Biochemist: The target is an HTH domain-containing protein from Cyanophyceae.

Target sequence: MSRHLERLLQLDTLIRSNQRYTAGGLALAVERSDRTVRSDLAFLRDRLNAPLLYSKTKGYHYTDPDWRLPSITLTLFNHSGQRKIITLA

Starting minibinder: QEEEEEIVEELLEILEEQQEAIFEFLDRFPRRGRDSHASIERVIARLRQKFRDRIKQFLARRGLDDYGFELHFTIPFADEEEEEEEAEEEEEQQ

Predicted structure:
Amino acid sequence: MSRHLERLLQLDTLIRSNQRYTAGGLALAVERSDRTVRSDLAFLRDRLNAPLLYSKTKGYHYTDPDWRLPSITLTLFNHSGQRKIITLA
Amino acid sequence: QEEEEEIVEELLEILEEQQEAIFEFLDRFPRRGRDSHASIERVIARLRQKFRDRIKQFLARRGLDDYGFELHFTIPFADEEEEEEEAEEEEEQQ
């Protein structure tokens, strides 16, 4: 897993935790510079369409709980129509 | 059956490789506004086809070519201008 992907996954988890993170708080939590984290947040918002917002009462949070990071889902079927879903978490 | 679990584990490895390839592409691809979005979609479509071909080949090698499959990519692309237009038009059109 790439270093960028790992960091984005960590940030996504922290943002969903609803612990009122600032950009500085996120940077401390993922052990990266503020500049790196701000770049990651912009990437989430601008390239991945994350509904990311900041407020003093909530910190960084998503306004749409249905948004998810890019993912791949594979569904297998046999002749009887039995299905097995394989999703990367 | 143990064989089925082994197949799932191998498929998960293939999926992980493809997800990493998508993120590495998105990370390296220069952002140029709306034009970048269209170029990204073309590359993602190409990757999806290559991934479908790999799944098909894997199943055939295992004697499972009678299995069908569906591959779904959830890849949200953001363009600030598109988001504004959709929100405003959705309100008025609704």
């Amino acid at each position: 897993m790439s270093r960028h992907l790992e960091r984005l996954l960590q940030l996504d988890t922290l943002i969903r935790s609803n612990q009122r993170y600032t950009a500085g708080g996120l940077a401390l939590a993922v052990e990266r510079s503020d500049r790196t984290v701000r770049s990651d947040l912009a990437f989430l918002r601008d390239r991945l369409n994350a509904p990311l917002l900041y407020s003093k009462t909530k910190g960084y949070h998503y306004t749409d709980p249905d948004w998810r990071l890019p993912s791949i889902t594979l569904t297998l079927f046999n002749h009887s129509g039995q299905r097995k879903i394989i999703t990367l978490a | 059956q143990e064989e089925e679990e082994e197949i799932v584990e191998e498929l998960l490895e293939i999926l992980e490789e493809q997800q990493e390839a998508i993120f590495e592409f998105l990370d390296r691809f220069p952002r140029r506004g709306r034009d970048s979005h269209a170029s990204i979609e073309r590359v993602i479509a190409r990757l999806r086809q290559k991934f479908r071909d790999r799944i098909k080949q894997f199943l055939a090698r295992r004697g499972l070519d009678d299995y069908g499959f569906e591959l779904h990519f959830t890849i949200p692309f953001a363009d600030e201008e598109e988001e504004e237009e959709e929100a405003e038009e959705e309100e008025e059109q609704q």

Structural biologist: All structures and binding changes here are computed predictions, not laboratory measurements.

Biochemist: The first round puts valine in place of Phe23 in the binder's first helix, with no reliable starting pose to show contacts. Is predicted binding stronger or weaker?

Structural biologist: Neither; it's about equal. Valine only grazes the target's His4, Leu5, Leu8 and Phe43. The starting design remains the current lead.

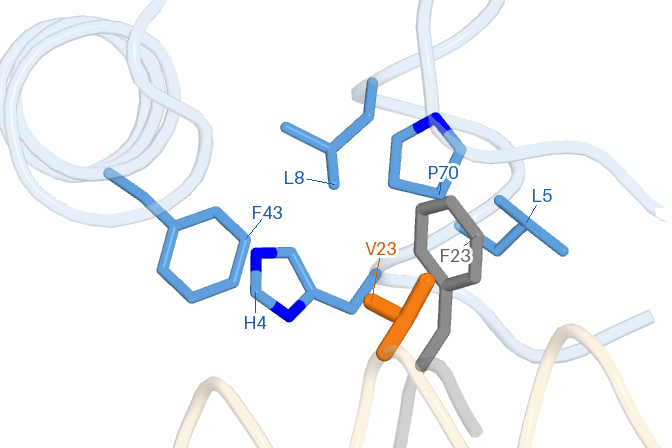
Valine in place of Phe23, with the old side chain gray, the new one orange, and target residues, including Leu5 and Phe43, blue. Throughout, dashed lines are the polar contacts of just the one model drawn; the text goes by what most predictions agree on, which may be fewer bonds.

Biochemist: Can asparagine in place of Gln19, isoleucine in place of Phe69 and Ala78, and proline in place of Leu71 together out-bind it?

Structural biologist: No, the prediction falls short. Neither design docks convincingly, so contacts can't say why.

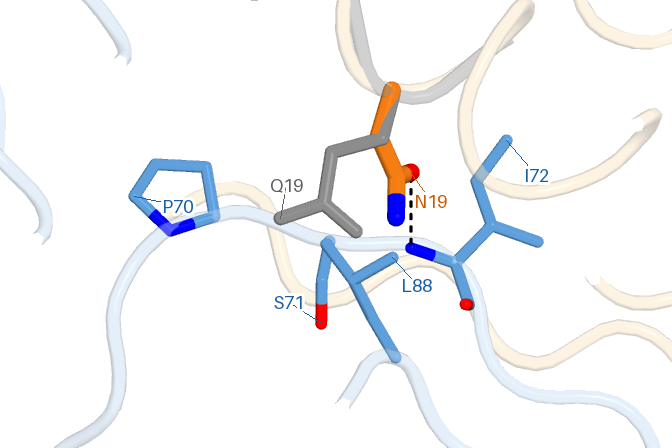
Asparagine in place of Gln19, with target Pro70, Ile72 and Leu88.

Biochemist: I'm tempted to skip tryptophan in place of Leu12, tyrosine in place of Leu15, methionine in place of Glu20 and isoleucine in place of Pro76. Would I miss a better binder?

Structural biologist: No, predicted binding is about the same, and the pose stays uncertain.

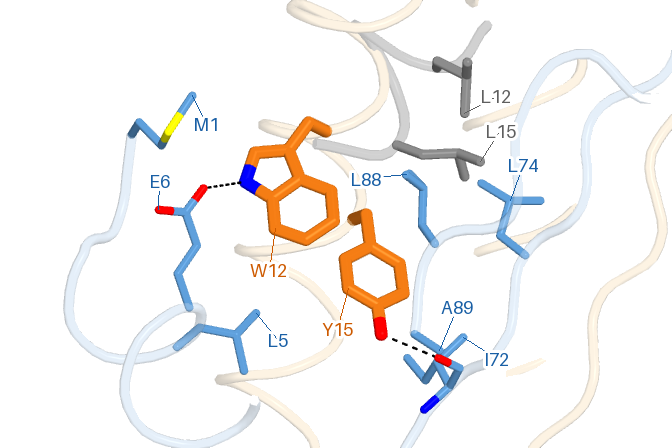
Tryptophan and tyrosine in place of Leu12 and Leu15, with target Leu74 and Leu88.

Biochemist: Should leucine in place of Gln19, in the first helix, be avoided?

Structural biologist: No, it boosts predicted binding and gives us a new lead. Leucine nestles against the target's Pro70, Ile72, Leu88 and Ala89, a nonpolar patch that probably suits it better than a polar amide.

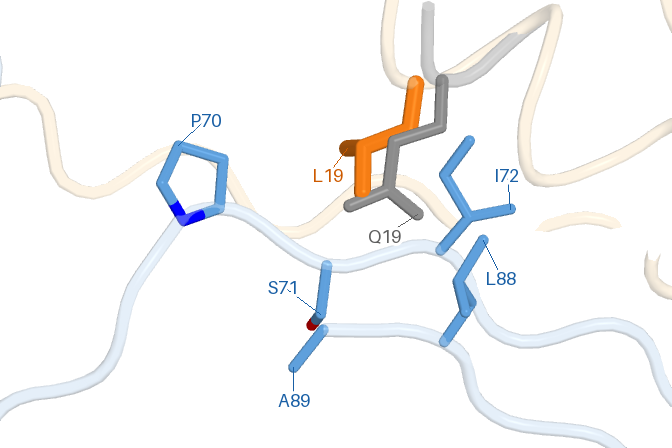
Leucine in place of Gln19, with target Pro70, Ile72, Leu88 and Ala89.

Biochemist: The binder's Phe23 now contacts target Leu5, Leu8, Phe43, Leu69 and Pro70. Is valine in its place expected to raise affinity this time?

Structural biologist: No real change is expected. Valine keeps only Phe43, but the binder gains hydrogen bonds to target Met1 and Arg47, which may compensate. Phenylalanine stays.

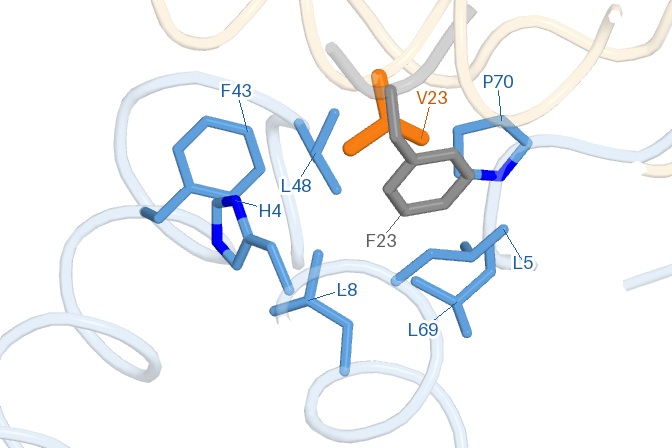
Valine in place of Phe23, with target Leu5, Leu8, Phe43 and Pro70.

Biochemist: Next is leucine in place of Ala78, a loop residue with no steady target contact. Stronger or weaker?

Structural biologist: Far stronger in the prediction, so it's carried forward. Leucine makes no steady contact either. The binder's Leu19 trades target Pro70 for Ser71, but that hardly explains so large a gain.

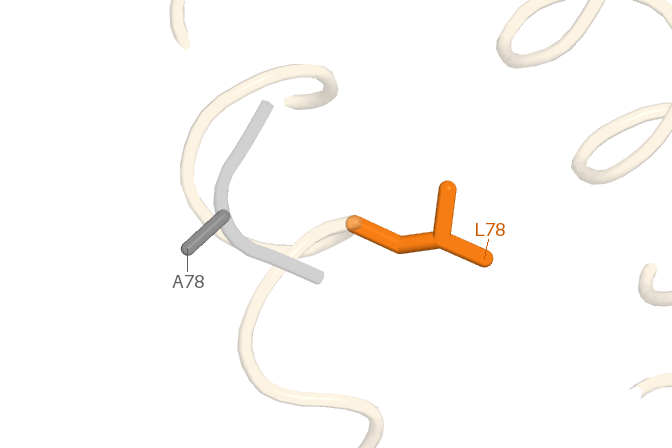
Leucine in place of Ala78, with no target residue close enough to draw.

Biochemist: The binder's Glu20 touches target Met1, Ser2 and Leu5, hydrogen-bonding to Ser2's backbone, while the backbone of its Phe29 bonds to target Arg47. Can asparagine in place of Glu20 plus methionine in place of Phe29 out-bind the current lead?

Structural biologist: No, they're predicted to tie. Asparagine retains just a bond to Ser2, while methionine keeps the backbone bond and leans on Arg47. Loss and gain may cancel.

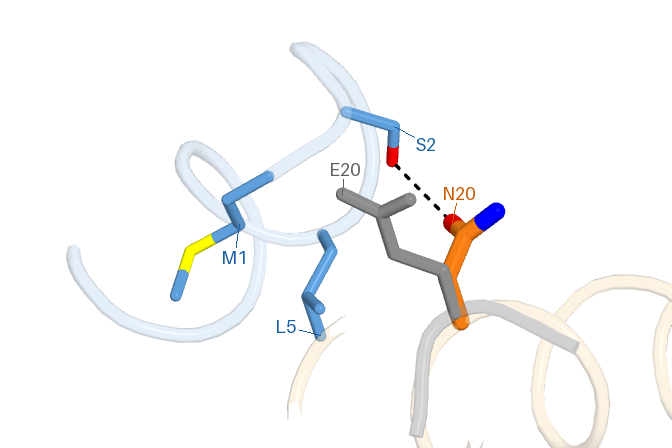
Asparagine in place of Glu20, with target Met1, Ser2 and Leu5.

Biochemist: Would I miss anything by dropping threonine in place of Leu12 with tryptophan in place of Asp66? That helix leucine touches target Ile86, and the loop aspartate hydrogen-bonds to target His79.

Structural biologist: Yes, keep both; predicted binding improves. Threonine merely brushes target Ile86 and Leu88, while tryptophan lies against Asn78 and His79. The broad ring may help, but neither mutation is tested alone.

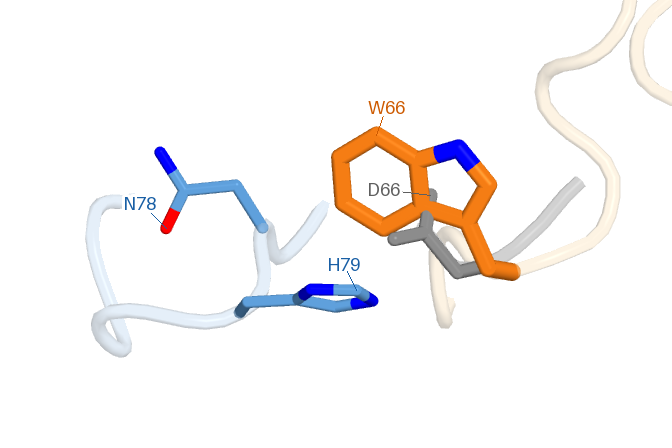
Tryptophan in place of Asp66, with target Asn78 and His79.

Biochemist: Should I avoid tryptophan in place of Phe69, a strand residue resting on target Leu74 and Leu76?

Structural biologist: Not necessarily; it's predicted to be neutral. It covers the same leucines, and new contacts nearby with target His79 and Leu76 bring no evident benefit. The current lead stands.

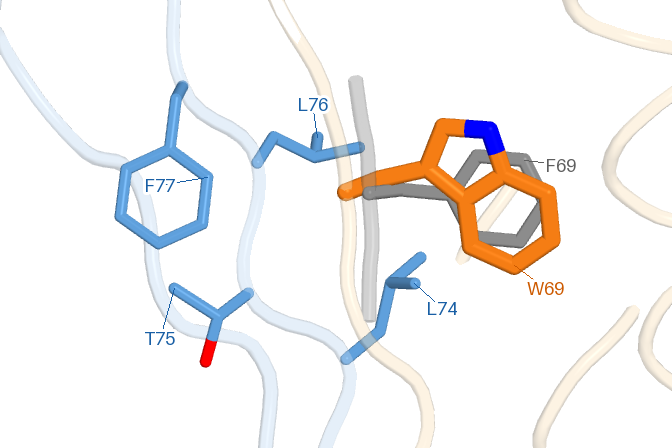
Tryptophan in place of Phe69, with target Leu74 and Leu76.

Biochemist: Gln49, in the binder's second helix, has no steady target contact. Is isoleucine in its place expected to increase affinity?

Structural biologist: No change is expected. Isoleucine doesn't engage the target either, although the binder's Leu11 picks up target Leu76.

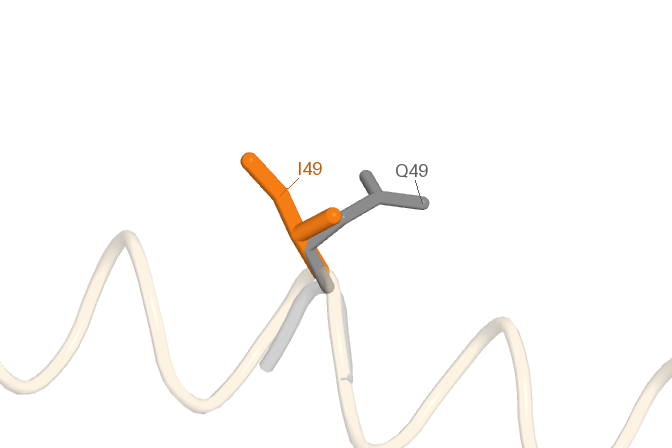
Isoleucine in place of Gln49, with no target residue within drawing range.

Biochemist: How about glutamine in place of Leu15, which sits in the first helix against target Leu74, Ile86 and Leu88? Stronger or weaker?

Structural biologist: Far weaker, by prediction. Glutamine keeps those neighbors and even hydrogen-bonds to the target backbone at Ile72 and Ile86, but the binder's Leu19, Phe23 and Leu71 lose contacts. Burying an amide among greasy side chains probably costs more than those bonds repay.

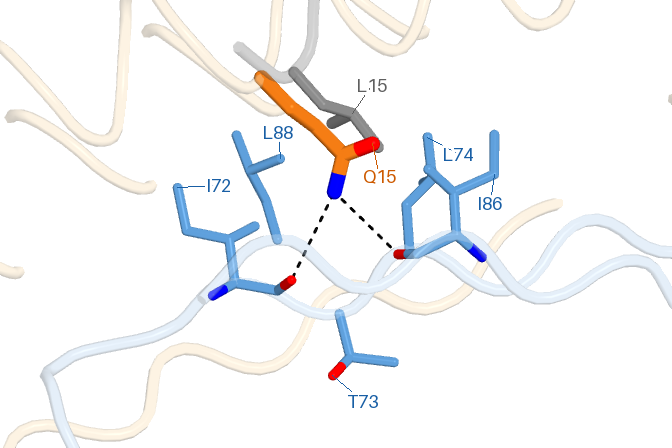
Glutamine in place of Leu15, with target Ile72, Leu74, Ile86 and Leu88.

Biochemist: Now serine in place of Leu19, asparagine in place of Asp27, alanine in place of Glu70 and histidine in place of Phe77. On the target, the leucine fills the patch around Ile72 and Leu88, the aspartate meets Phe43 and Arg47, the glutamate Thr75 and Phe77, and the phenylalanine Leu48 and Asn49. Can this variant out-bind the current lead?

Structural biologist: No, it's predicted to fall far short, with no dependable pose. Small, polar serine probably leaves that patch unfilled, though the other mutations may contribute.

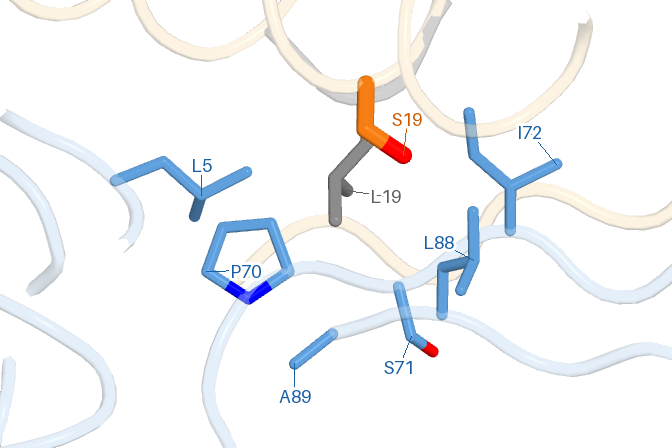
Serine in place of Leu19, with target Leu5, Ile72 and Leu88.

Biochemist: I'm tempted to drop proline in place of Leu15, valine in place of Leu19, leucine in place of Tyr67 and tryptophan in place of Phe69. The original leucines share target Leu88, the tyrosine touches target Phe77 and Asn78, and the phenylalanine covers Leu74 and Leu76. Would I miss a better binder?

Structural biologist: No, drop them; predicted binding plunges and docking becomes uncertain. The tryptophan is neutral alone, so I suspect proline disrupts the helix, perhaps compounded by valine's shorter reach.

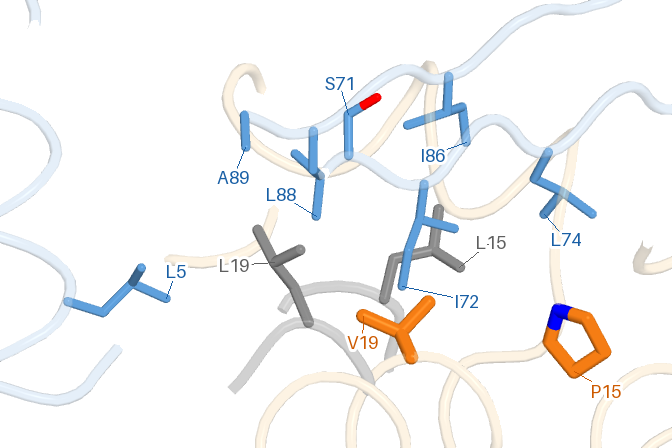
Proline and valine in place of Leu15 and Leu19, with target Ile72, Leu74 and Leu88.

Biochemist: Should I avoid leucine in place of Ile22 and Glu70, proline in place of Phe23, and alanine in place of Pro76? On the target, the isoleucine touches Ile72, the glutamate Thr75 and Phe77, the phenylalanine the cluster around Phe43, and the proline Trp67 and Pro70.

Structural biologist: Yes, predicted binding drops sharply, leaving no trustworthy pose. Since valine is tolerated at binder position 23, proline's backbone distortion seems likelier than the lost ring, but no mutation is isolated here.

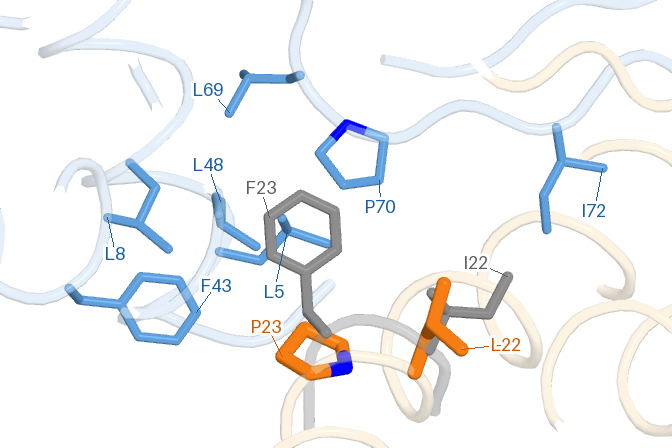
Leucine and proline in place of Ile22 and Phe23, with target Phe43, Pro70 and Ile72.

Biochemist: The binder's His72 pairs backbone to backbone with target Thr73. Is asparagine in its place expected to raise affinity?

Structural biologist: No change is expected. The strand pairing persists, presumably because it doesn't rely on the side chain.

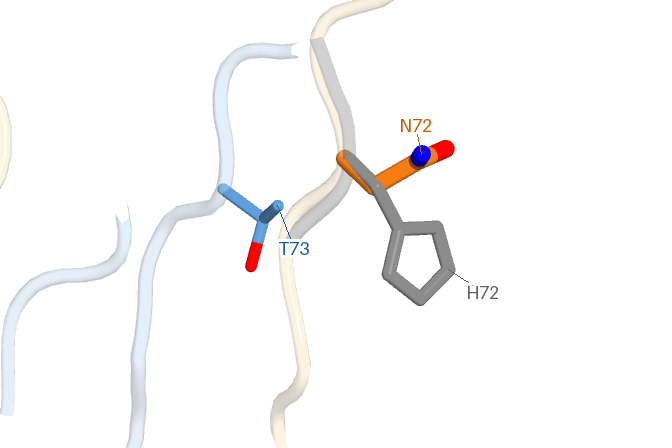
Asparagine in place of His72, with target Thr73.

Biochemist: And methionine in place of Phe69, over target Leu74 and Leu76? Stronger or weaker?

Structural biologist: Neither; the predictions are equivalent. Methionine reaches both leucines, suggesting that nonpolar bulk suffices without a ring. Phenylalanine stays.

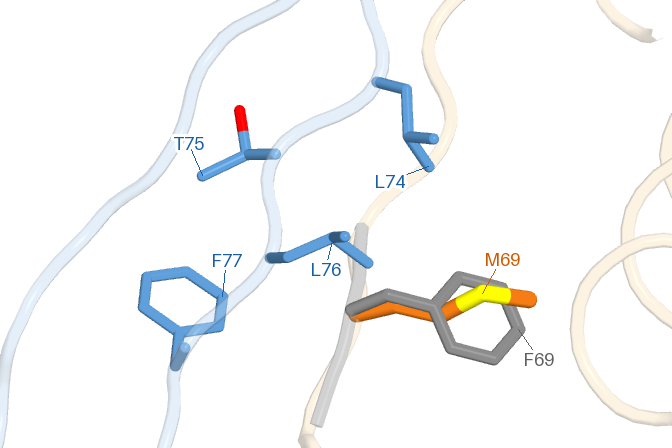
Methionine in place of Phe69, with target Leu74 and Leu76.

Biochemist: Take leucine in place of Glu4, methionine in place of Val8, alanine in place of Phe29 and aspartate in place of Glu70. The first has no steady contact, the valine touches target Lys84 and Ile86, and the other two make backbone bonds to target Arg47 and Thr75, with Glu70 also touching target Phe77. Can this out-bind the current lead?

Structural biologist: Yes, in the prediction it can, and it takes over. Leucine skims target Lys84, methionine additionally reaches Leu76, and both backbone bonds survive, though aspartate loses Phe77. Methionine's longer reach may help, but the gain belongs to the set.

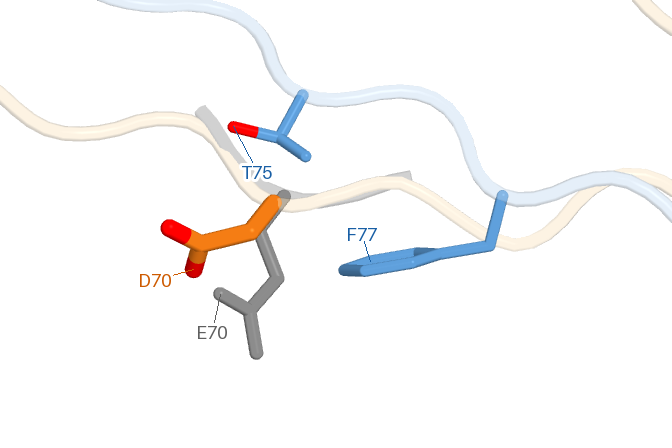
Aspartate in place of Glu70, with target Thr75 and Phe77.

Biochemist: Would I miss anything by dropping lysine in place of Glu20, valine in place of Leu26, glutamate in place of Arg31 and aspartate in place of Leu71? On the target, the original glutamate contacts Met1 and Ser2, Leu26 meets Leu48 and Pro70, the arginine bonds to Arg47's backbone despite their like charges, and Leu71 covers Ile72 and Leu74.

Structural biologist: No, drop them; predicted binding declines steeply. Lysine and glutamate lose their predecessors' hydrogen bonds, valine shifts toward target Phe43 and Arg47, and aspartate scarcely reaches Thr73 and Leu74. Putting charge beside nonpolar residues may outweigh relieving the arginine repulsion, though the effects can't be separated.

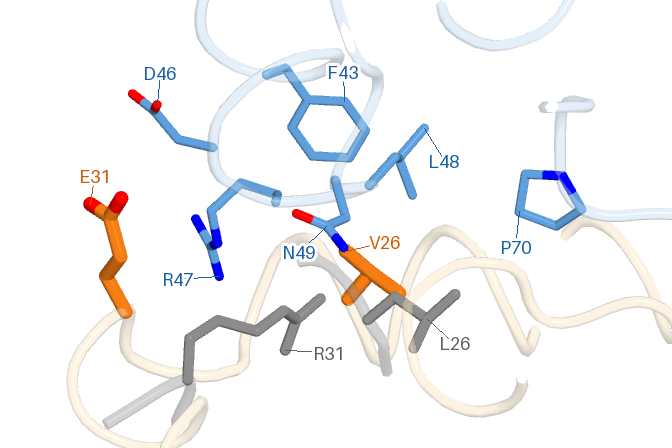
Valine and glutamate in place of Leu26 and Arg31, with target Phe43, Arg47 and Leu48.

Biochemist: Which design is best overall?

Structural biologist: The one from round seventeen, which also carries Thr12, Leu19, Trp66 and Leu78. It has a confident modelled interface and is predicted to bind far better than the start.

Final sequence: QEELEEIMEELTEILEEQLEAIFEFLDRAPRRGRDSHASIERVIARLRQKFRDRIKQFLARRGLDWYGFDLHFTIPFLDEEEEEEEAEEEEEQQ

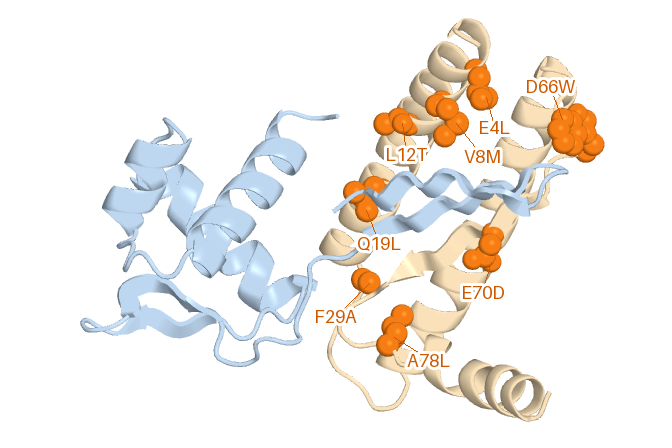
The final complex, target pale blue and binder pale orange, with side chains that differ from the start as orange spheres.

Biochemist: So what does this target want?

Structural biologist: The predictions favor a nonpolar helix face, especially leucines at binder positions 15 and 19, against target Ile72, Leu74, Ile86 and Leu88. The binder's Met8, Phe23 and Leu26 extend that face, though valine can serve at 23. Alongside, binder residues 68, 70, 72 and 74 pair by backbone with the target strand from Ser71 to Phe77, with nonpolar side chains at 69 and 71. Binder Trp66 and Leu78 are worth keeping, although the tryptophan's share is uncertain and the leucine's benefit unexplained. The predictions disfavor polar residues at 15 and probably 19 and, judging only from combined mutations, charge at 71 and proline within the binding helix.